Substitutions in an antibody Fv against a UPF0102 protein

The target is the Eubacteriales UPF0102 protein SAMN05216391_10497: MSKRSVGDIYEQKAAQFLEKKGYQILARNYHTRFGEIDLVALDEGVLCFVEVKYRKDNRFGSPQEAVDIKKQKRLSYSAAVYVMKEKIALERAMRFDVVGILGEEYVLIKDAFPYLGD

The starting Fv, with its heavy chain (HC) and light chain (LC) each numbered sequentially, is: VH: QVQLVQSGAEVKKPGASVKVSCRASGYSLKDYLVHWVRQAPGQGLEWMGWSLPYARVKNYTQKFQGRVTLTTDTSINTAYMELSRLRPDDTAVYYCARDIDYNSDDDYENPWGQGTLVTVSS VL: QSVLTQPPSASGSPGQSVTISCTGTSNDIEDYGRVSWYQHHPGKAPKLMIYEYSKRPSGVPDRFSGSKSGNTASLTVSGLQAEDEADYYCNSPEEDMADVFGGGTKLTVL

In silico complex, binder last:
Amino acid sequence: MSKRSVGDIYEQKAAQFLEKKGYQILARNYHTRFGEIDLVALDEGVLCFVEVKYRKDNRFGSPQEAVDIKKQKRLSYSAAVYVMKEKIALERAMRFDVVGILGEEYVLIKDAFPYLGD
Amino acid sequence: QVQLVQSGAEVKKPGASVKVSCRASGYSLKDYLVHWVRQAPGQGLEWMGWSLPYARVKNYTQKFQGRVTLTTDTSINTAYMELSRLRPDDTAVYYCARDIDYNSDDDYENPWGQGTLVTVSS
Amino acid sequence: QSVLTQPPSASGSPGQSVTISCTGTSNDIEDYGRVSWYQHHPGKAPKLMIYEYSKRPSGVPDRFSGSKSGNTASLTVSGLQAEDEADYYCNSPEEDMADVFGGGTKLTVL
């Protein structure tokens, strides 16, 4: 029996939350050499690369603060890999979103940070 | 059937440039990240740069800043690495390599070119 | 200047197990990048043995395994055979998502 991580559970919860918000989930745990993209989704035609963060309480900062500049770069280059592999038109509207889960509460931050590639 | 074939060995003088080609067959070059790696005599592997041809994204080791240029000609399925202002310590075997597909259970191929010896001497 | 530190050499007798470490100095091994391991026999191109810390490509024997603990990745070769004598390199994206190789470990089978 494979071991399910705590992260997998929260990524599934985030996916369900986003679906209720009208997002269409395109991929989960998309692997690149730079790491994983937690979720890839469409929101009203915009291609969204979603980082999922969870905490039991807010003692150690907000979910957006937890996505530091190094992680933003990793997600940017991972998004570039997705675009290449899935043959996404380069002019397509794209953005980075964050879903924060604090206990049982959800926060969606659309356009949380810019593309930081080359 | 996936293959990378590199151009032949070259001898250069200090100050010159070299352009190594890497022709892909069995797959489309634009669909994968391509690495350039070298090994100088008696040294370990040294990463130089990578490119994502479709998305037109590139990255280089700071050591090669301003000296390395990675390009791709998708019409002939070929990647290029150009290294300028050559020095004797640029003498090395230069490799191109294709990354794997991290999301495919069946695509574990990590082809490398056969290597191109570049010798820089007066 | 990112550094992945490997021991310069390792050795074992046929049938034994050997573990080669790869330690980053700026948290290069943590969840920001993925570690791969390459086997390099002189005169040949490197061969991918492990990717994403612990995954084996098809065709790599299961006596090669990889793991990660904190800022250290490890390659373990069990059931050592003569053909395992080679140089082994870890590789990972670093800060700015440029790549880096470790210095390499020469594995000798005694």
């Amino acid at each position: 029996m494979s071991k399910r991580s705590v992260g997998d559970i929260y990524e599934q919860k985030a996916a369900q939350f986003l679906e209720k918000k009208g997002y269409q989930i395109l991929a989960r745990n998309y692997h690149t050499r730079f790491g994983e993209i937690d979720l890839v989704a469409l929101d009203e035609g915009v291609l969204c690369f979603v980082e999922v963060k969870y905490r039991k309480d807010n003692r150690f900062g907000s979910p957006q603060e937890a996505v530091d500049i190094k992680k933003q770069k990793r997600l940017s280059y991972s998004a570039a890999v997705y675009v290449m592999k899935e043959k996404i038109a380069l002019e397509r509207a794209m953005r980075f979103d964050v879903v924060g889960i604090l206990g049982e509460e959800y926060v969606l931050i659309k356009d949380a940070f810019p593309y930081l590639g080359d | 059937q996936v293959q990378l074939v590199q151009s032949g060995a070259e001898v250069k003088k200090p100050g010159a440039s070299v352009k190594v080609s890497c022709r892909a067959s069995g797959y489309s070059l634009k669909d994968y990240l391509v690495h350039w790696v070298r090994q100088a005599p008696g040294q370990g592997l040294e990463w130089m740069g990578w490119s994502l041809p479709y998305a037109r994204v590139k990255n280089y080791t700071q050591k090669f800043q301003g000296r390395v240029t990675l390009t791709t000609d998708t019409s002939i399925n070929t990647a290029y690495m150009e290294l300028s202002r050559l020095r004797p310590d640029d003498t090395a075997v230069y490799y191109c390599a294709r990354d794997i597909d991290y999301n495919s259970d069946d695509d574990y191929e990590n082809p490398w070119g056969q290597g191109t010896l570049v010798t820089v001497s007066s | 200047q990112s550094v992945l530190t490997q021991p310069p050499s390792a050795s074992g007798s046929p049938g034994q197990s050997v573990t080669i470490s790869c330690t980053g100095t700026s948290n290069d091994i943590e969840d920001y990048g993925r570690v791969s391991w390459y086997q390099h026999h002189p005169g040949k191109a490197p061969k991918l043995m492990i990717y994403e810390y612990s995954k084996r490509p098809s065709g790599v024997p299961d006596r090669f395994s990889g793991s990660k603990s904190g800022n250290t990745a490890s390659l373990t070769v069990s059931g050592l055979q003569a053909e395992d004598e080679a140089d082994y390199y870890c590789n990972s994206p670093e800060e700015d998502m440029a790549d880096v190789f470790g210095g390499g470990t020469k594995l000798t089978v005694l």

Nothing here is measured; all structures and effects on binding are predicted.

Trial 1 puts glycine in place of HC Asn59, which grazes target Tyr77, and arginine in place of HC Tyr102, which lies against target His31, Thr32 and Arg33. After these substitutions, the binder is predicted to bind more loosely. Gly59 makes no lasting contact, and LC Asn91 loses its hydrogen bond to target Arg33. Arg102 keeps the tyrosine's neighbours but brings positive charge near Arg33. Repulsion is plausible, though either substitution could be responsible.

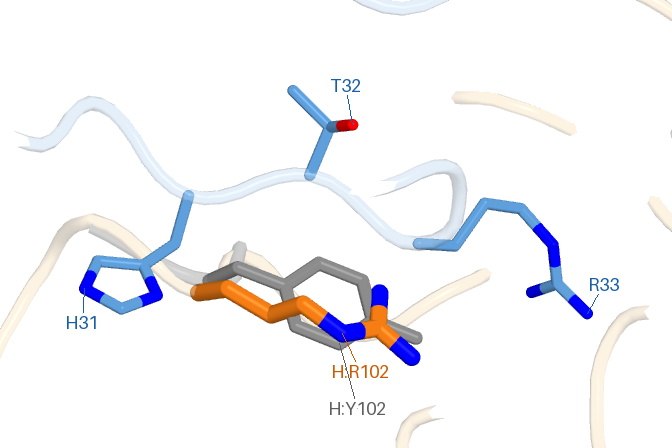
Arginine in place of HC Tyr102 beside target His31, Thr32 and Arg33, with the old side chain gray, the new one orange and the target's residues blue. These views use one predicted model apiece and draw its polar contacts as dashes; the text counts only contacts that most of the models share.

Trial 2 returns to the starting sequence with leucine in place of the same HC Tyr102, in CDR-H3. This appears detrimental to predicted binding. Leucine touches target His31 and Thr32 but misses Arg33, while LC Tyr32 and LC Asn91 lose hydrogen bonds to target Arg74 and Arg33, respectively. In this parent sequence, the ring may help hold the arrangement around Arg33.

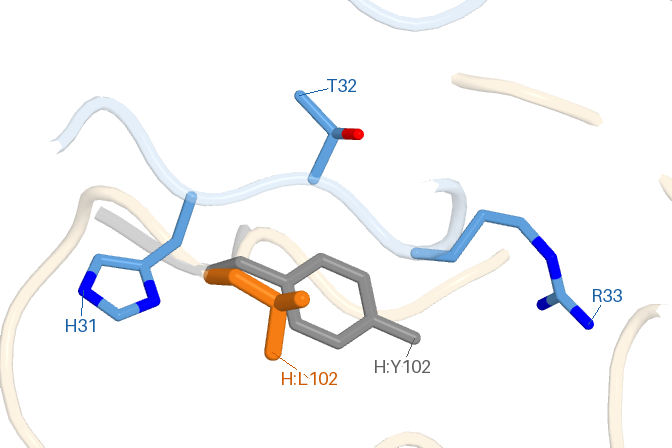
Leucine in place of HC Tyr102, with target His31, Thr32 and Arg33.

Trial 3 puts isoleucine in place of HC Leu52, a CDR-H2 residue resting on Ala80, Val81 and Met84 of a target helix. For binding to the target, the substitution is predicted to be beneficial, and this becomes the parent sequence. Isoleucine keeps Ala80 and Met84 but gives up Val81, so the contacts do not explain the gain. Branching nearer the backbone may steady the loop.

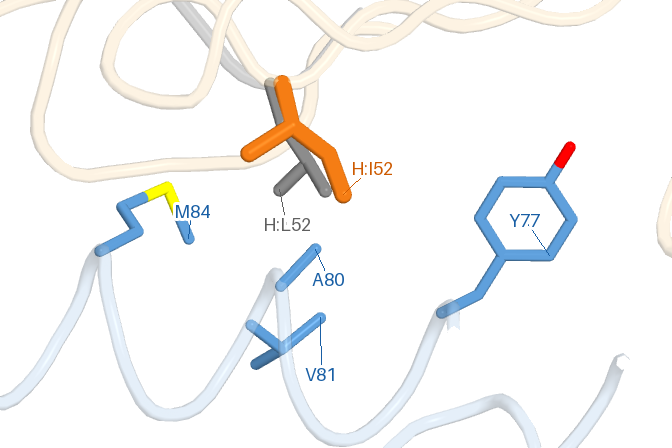
Isoleucine in place of HC Leu52, with target Tyr77, Ala80, Val81 and Met84.

Trial 4 combines tyrosine in place of HC Leu33, which touches target Arg33 and Phe34, with glutamate in place of HC Tyr102, which contacts target His31 through Arg33 and hydrogen-bonds to the latter. Next to the parent sequence, the variant is expected to bind far worse. Tyr33 additionally reaches target Val81 and Met84, while Glu102 leaves His31 and bonds to the Arg33 backbone. The LC loses contacts with target His31, Phe34 and Gly35. The new ring may displace its neighbours, but the two effects cannot be separated.

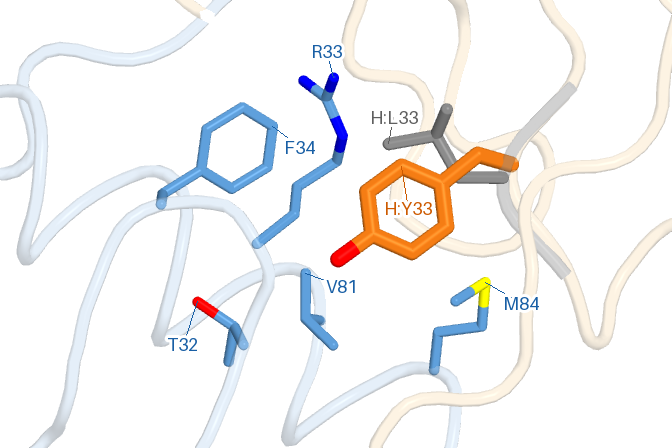
Tyrosine in place of HC Leu33, with target Thr32, Arg33, Phe34, Val81 and Met84.

Trial 5 puts tryptophan alone in place of HC Leu33, the CDR-H1 residue against target Arg33 and Phe34. Predicted target engagement is greatly reduced relative to the parent sequence. Tryptophan touches the same residues, so contacts offer no explanation. Taken with the tyrosine variant, the result suggests too little room for an aromatic ring.

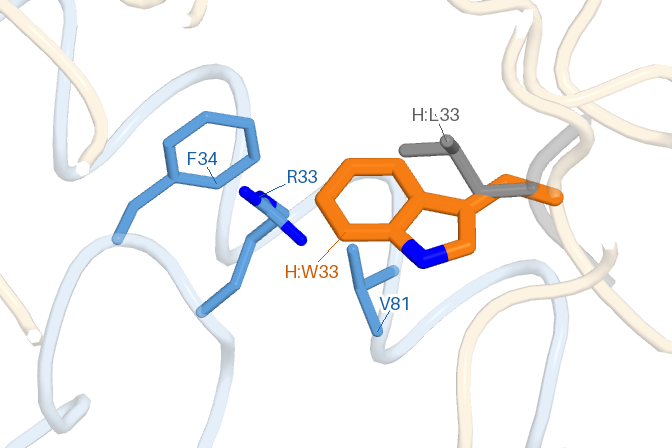
Tryptophan in place of HC Leu33, with target Arg33, Phe34 and Val81.

Trial 6 puts aspartate in place of LC Glu52, which hydrogen-bonds to target His31, and asparagine in place of LC Glu95, which forms a salt bridge with target Lys70. After both substitutions, the binder is expected to bind as before, and the parent sequence stays. The shorter Asp52 loses contact, and neutral Asn95 touches Lys70 without the bridge. LC Arg34 gains a backbone hydrogen bond with target Arg33. That may compensate, or the lost interactions may be worth little in competition with water.

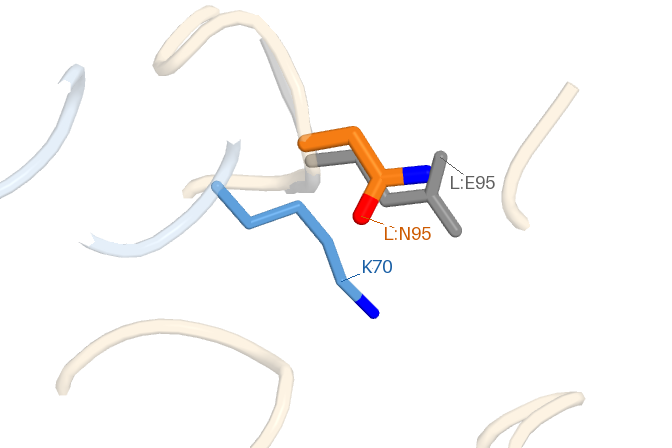
Asparagine in place of LC Glu95, with target Lys70.

Trial 7 pairs tryptophan in place of HC Val57, which touches target Tyr77, with glutamate in place of LC Asp99, which forms a salt bridge with target Arg33. The pair appears beneficial to predicted binding, and both enter the parent sequence. Trp57 spreads across the target's helical Lys73, Ser76, Tyr77 and Ala80 and its terminal Gly117 and Asp118. Glu99 keeps the bridge and adds packing on Arg33 and Phe34. HC Leu33 leaves those residues for Tyr77, which HC Ile52 also meets. The HC Lys58 backbone bonds to Asp118, while HC His35 loses its bond to Arg33. A broad ring and a longer acid plausibly bury more surface, but neither can be credited alone.

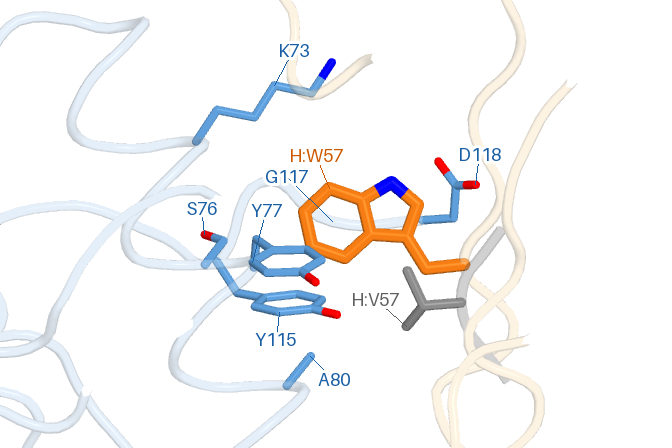
Tryptophan in place of HC Val57, with target Lys73, Ser76, Tyr77, Ala80, Tyr115, Gly117 and Asp118.

Trial 8 puts arginine in place of HC Asp31, which has a salt bridge with target Lys87 and a backbone hydrogen bond to Lys85. For binding, the substitution is predicted to be harmful. Arginine bonds to the backbone of target Val83 and Ile88 and lies against Lys87 and Leu90. However, the bridge disappears, HC Tyr54 and HC Lys58 lose their bonds to target Ile88 and Asp118, and HC Trp57 leaves Ala80. Reversing charge near the lysines and disturbing CDR-H2 probably outweigh the new contacts.

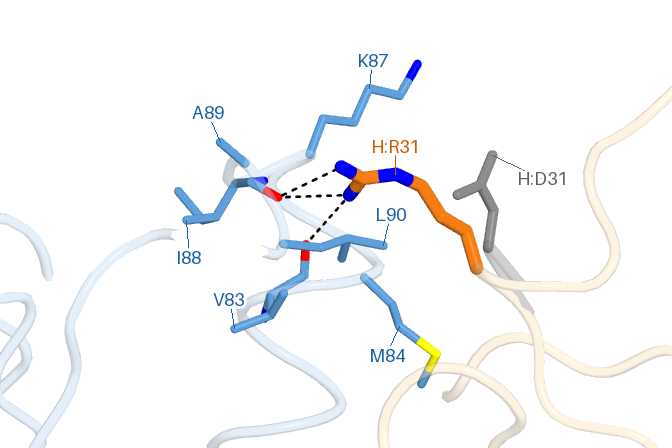
Arginine in place of HC Asp31, with the old binder laid onto the new pose beside target Val83, Met84, Lys87, Ile88, Ala89 and Leu90.

Trial 9 puts valine in place of HC Ala55, which only brushes target Ala80 and Tyr115. Next to the parent sequence, this variant is expected to bind better, so it is carried forward. Valine sits against Ala80, probably filling a small hydrophobic gap. Elsewhere, HC Leu33, Tyr54 and Asp101 gain contact with target Met84, Lys87 and Thr32, respectively. HC Asp31 loses its bond to target Lys85, HC Tyr102 leaves target Arg33, and HC Asn103 stops packing on target His31.

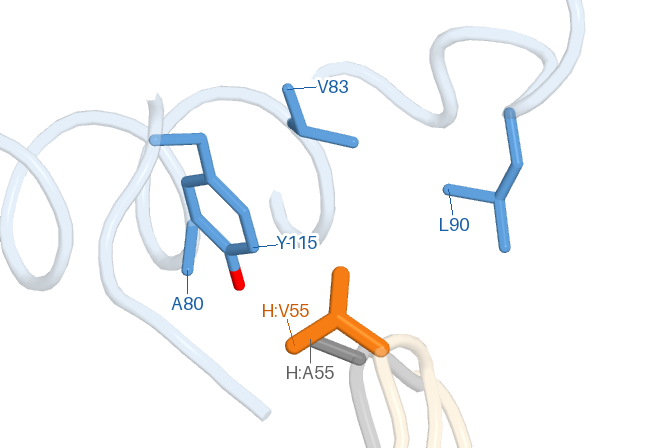
Valine in place of HC Ala55, with target Ala80, Val83, Leu90 and Tyr115.

Trial 10 puts histidine in place of HC Tyr102, which now rests on target His31 and Thr32. Predicted target engagement is comparable to that of the parent sequence, which is retained. Histidine gives up that packing and merely grazes target Lys85. Position 102 may matter less now that it no longer reaches Arg33, a reminder that a substitution's effect depends on its background.

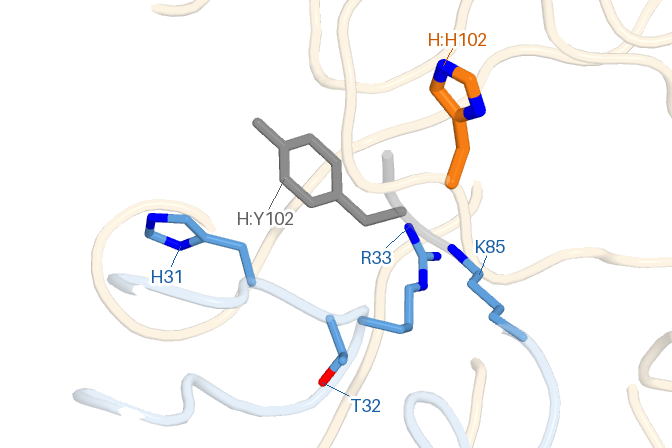
Histidine in place of HC Tyr102, with target His31, Thr32, Arg33 and Lys85.

Trial 11 puts tryptophan in place of LC Ser36 and glutamate in place of LC Ser92; both serines lie just within reach of target Arg33. After these substitutions, the binder is predicted to bind about as tightly, and neither is kept. Trp36 settles against Arg33, but Glu92 stays marginal and forms no salt bridge. Opposite charge apparently needs suitable geometry to be useful.

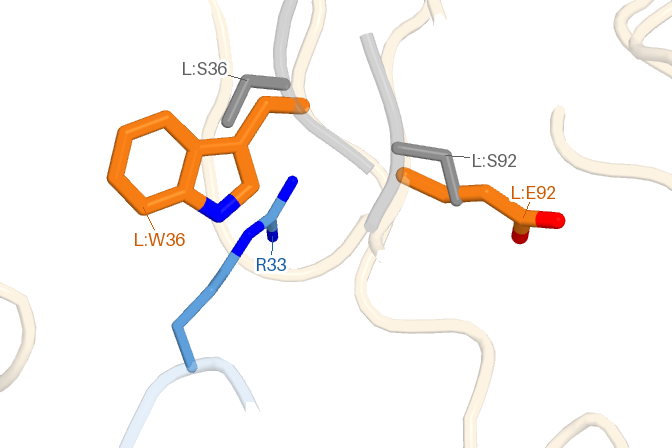
Tryptophan in place of LC Ser36 and glutamate in place of LC Ser92, with target Arg33.

Trial 12 puts phenylalanine in place of HC Lys58, whose backbone hydrogen-bonds to target Asp118. The substitution appears inconsequential for predicted binding and is set aside. The bond disappears and only slight contact remains, suggesting that this link to the target's terminus contributes little.

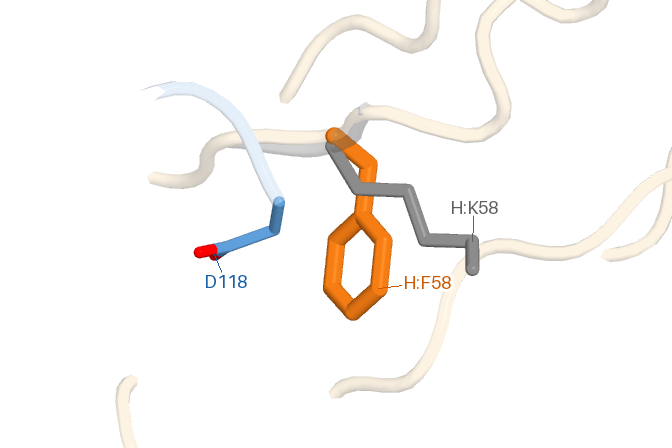
Phenylalanine in place of HC Lys58, with target Asp118.

Trial 13 puts leucine in place of LC Tyr32, by now without stable target contact, and glutamine in place of LC Ser92, at the fringe of target Arg33. For binding, the pair is predicted to make little difference, and the parent sequence stands. Leu32 finds no partner, and Gln92 remains marginal, as glutamate did. Both positions seem peripheral in this pose.

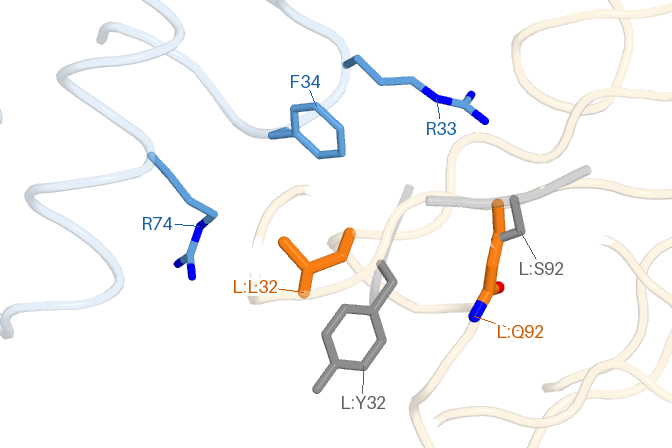
Glutamine in place of LC Ser92 and leucine in place of LC Tyr32, with target Arg33, Phe34 and Arg74.

Trial 14 combines serine in place of HC Tyr102, against target His31 and Thr32, with lysine in place of LC Arg34, which hydrogen-bonds to target His31 and, through its backbone, to Arg33. Next to the parent sequence, the variant is expected to bind about equally well, and it is not adopted. Ser102 loses contact, and Lys34 keeps only the backbone bond. The contacts with His31 therefore seem dispensable in this background.

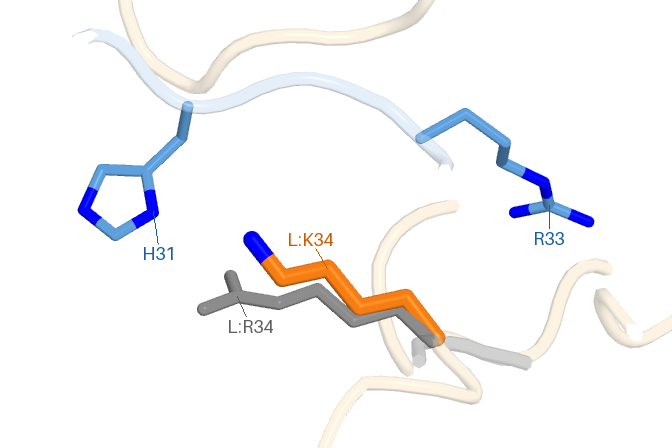
Lysine in place of LC Arg34, with target His31 and Arg33.

Trial 15 puts asparagine in place of HC Lys58, with its backbone bond to target Asp118. Predicted target engagement stays comparable, leaving the parent sequence unchanged. Asparagine preserves the bond, which needs no particular side chain. Together with phenylalanine, it suggests that the lysine's charge is unimportant.

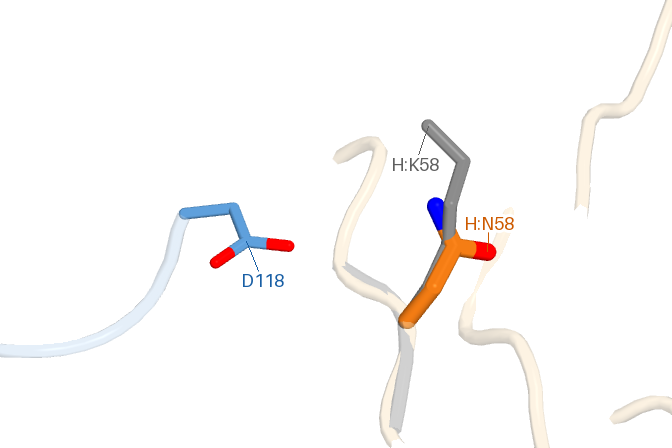
Asparagine in place of HC Lys58, with target Asp118.

Trial 16 puts methionine in place of LC Tyr32, which has no persistent partner on the target. After the substitution, the binder is expected to bind as before, and tyrosine stays. Methionine, like leucine, makes no lasting contact, which probably explains the tolerance.

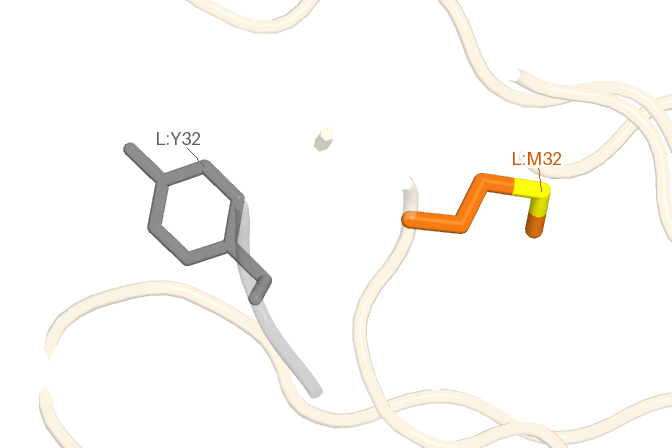
Methionine in place of LC Tyr32, with the old binder laid onto the new pose and no target residue close enough to draw.

The best design comes from trial 9 and carries HC Ile52, Val55 and Trp57 and LC Glu99. It has a confidently modelled interface and is predicted to bind far better than the start.

Its sequence is: VH: QVQLVQSGAEVKKPGASVKVSCRASGYSLKDYLVHWVRQAPGQGLEWMGWSIPYVRWKNYTQKFQGRVTLTTDTSINTAYMELSRLRPDDTAVYYCARDIDYNSDDDYENPWGQGTLVTVSS VL: QSVLTQPPSASGSPGQSVTISCTGTSNDIEDYGRVSWYQHHPGKAPKLMIYEYSKRPSGVPDRFSGSKSGNTASLTVSGLQAEDEADYYCNSPEEDMAEVFGGGTKLTVL

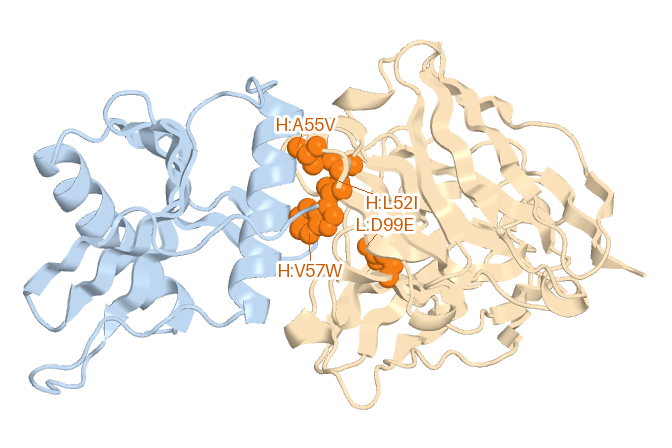
The whole final complex, with the target pale blue, the binder pale orange and the side chains that differ from the start as orange spheres.

The predictions favor hydrophobic coverage of the target helix around Tyr77, Ala80 and Met84. CDR-H2 supplies branched aliphatic side chains at HC 52 and 55 and a broad ring at HC 57, the last tested only together with LC Glu99. The unchanged HC Trp50 covers target Phe34 and Tyr77, and HC Tyr54 reaches the end of the helix and the following loop.

At the target's Arg33 and Phe34, the favored design offers a salt bridge from LC Glu99, hydrogen bonds from LC Asn91 and HC Asp101, and nonpolar packing from LC Pro93 and Met97. HC 58 and LC 32 and 92 appear tolerant, as does HC 102 once it has left Arg33. The predictions argue against aromatic bulk at HC 33, against arginine at HC 31 near the target's lysines and, less certainly, against positive charge close to target Arg33.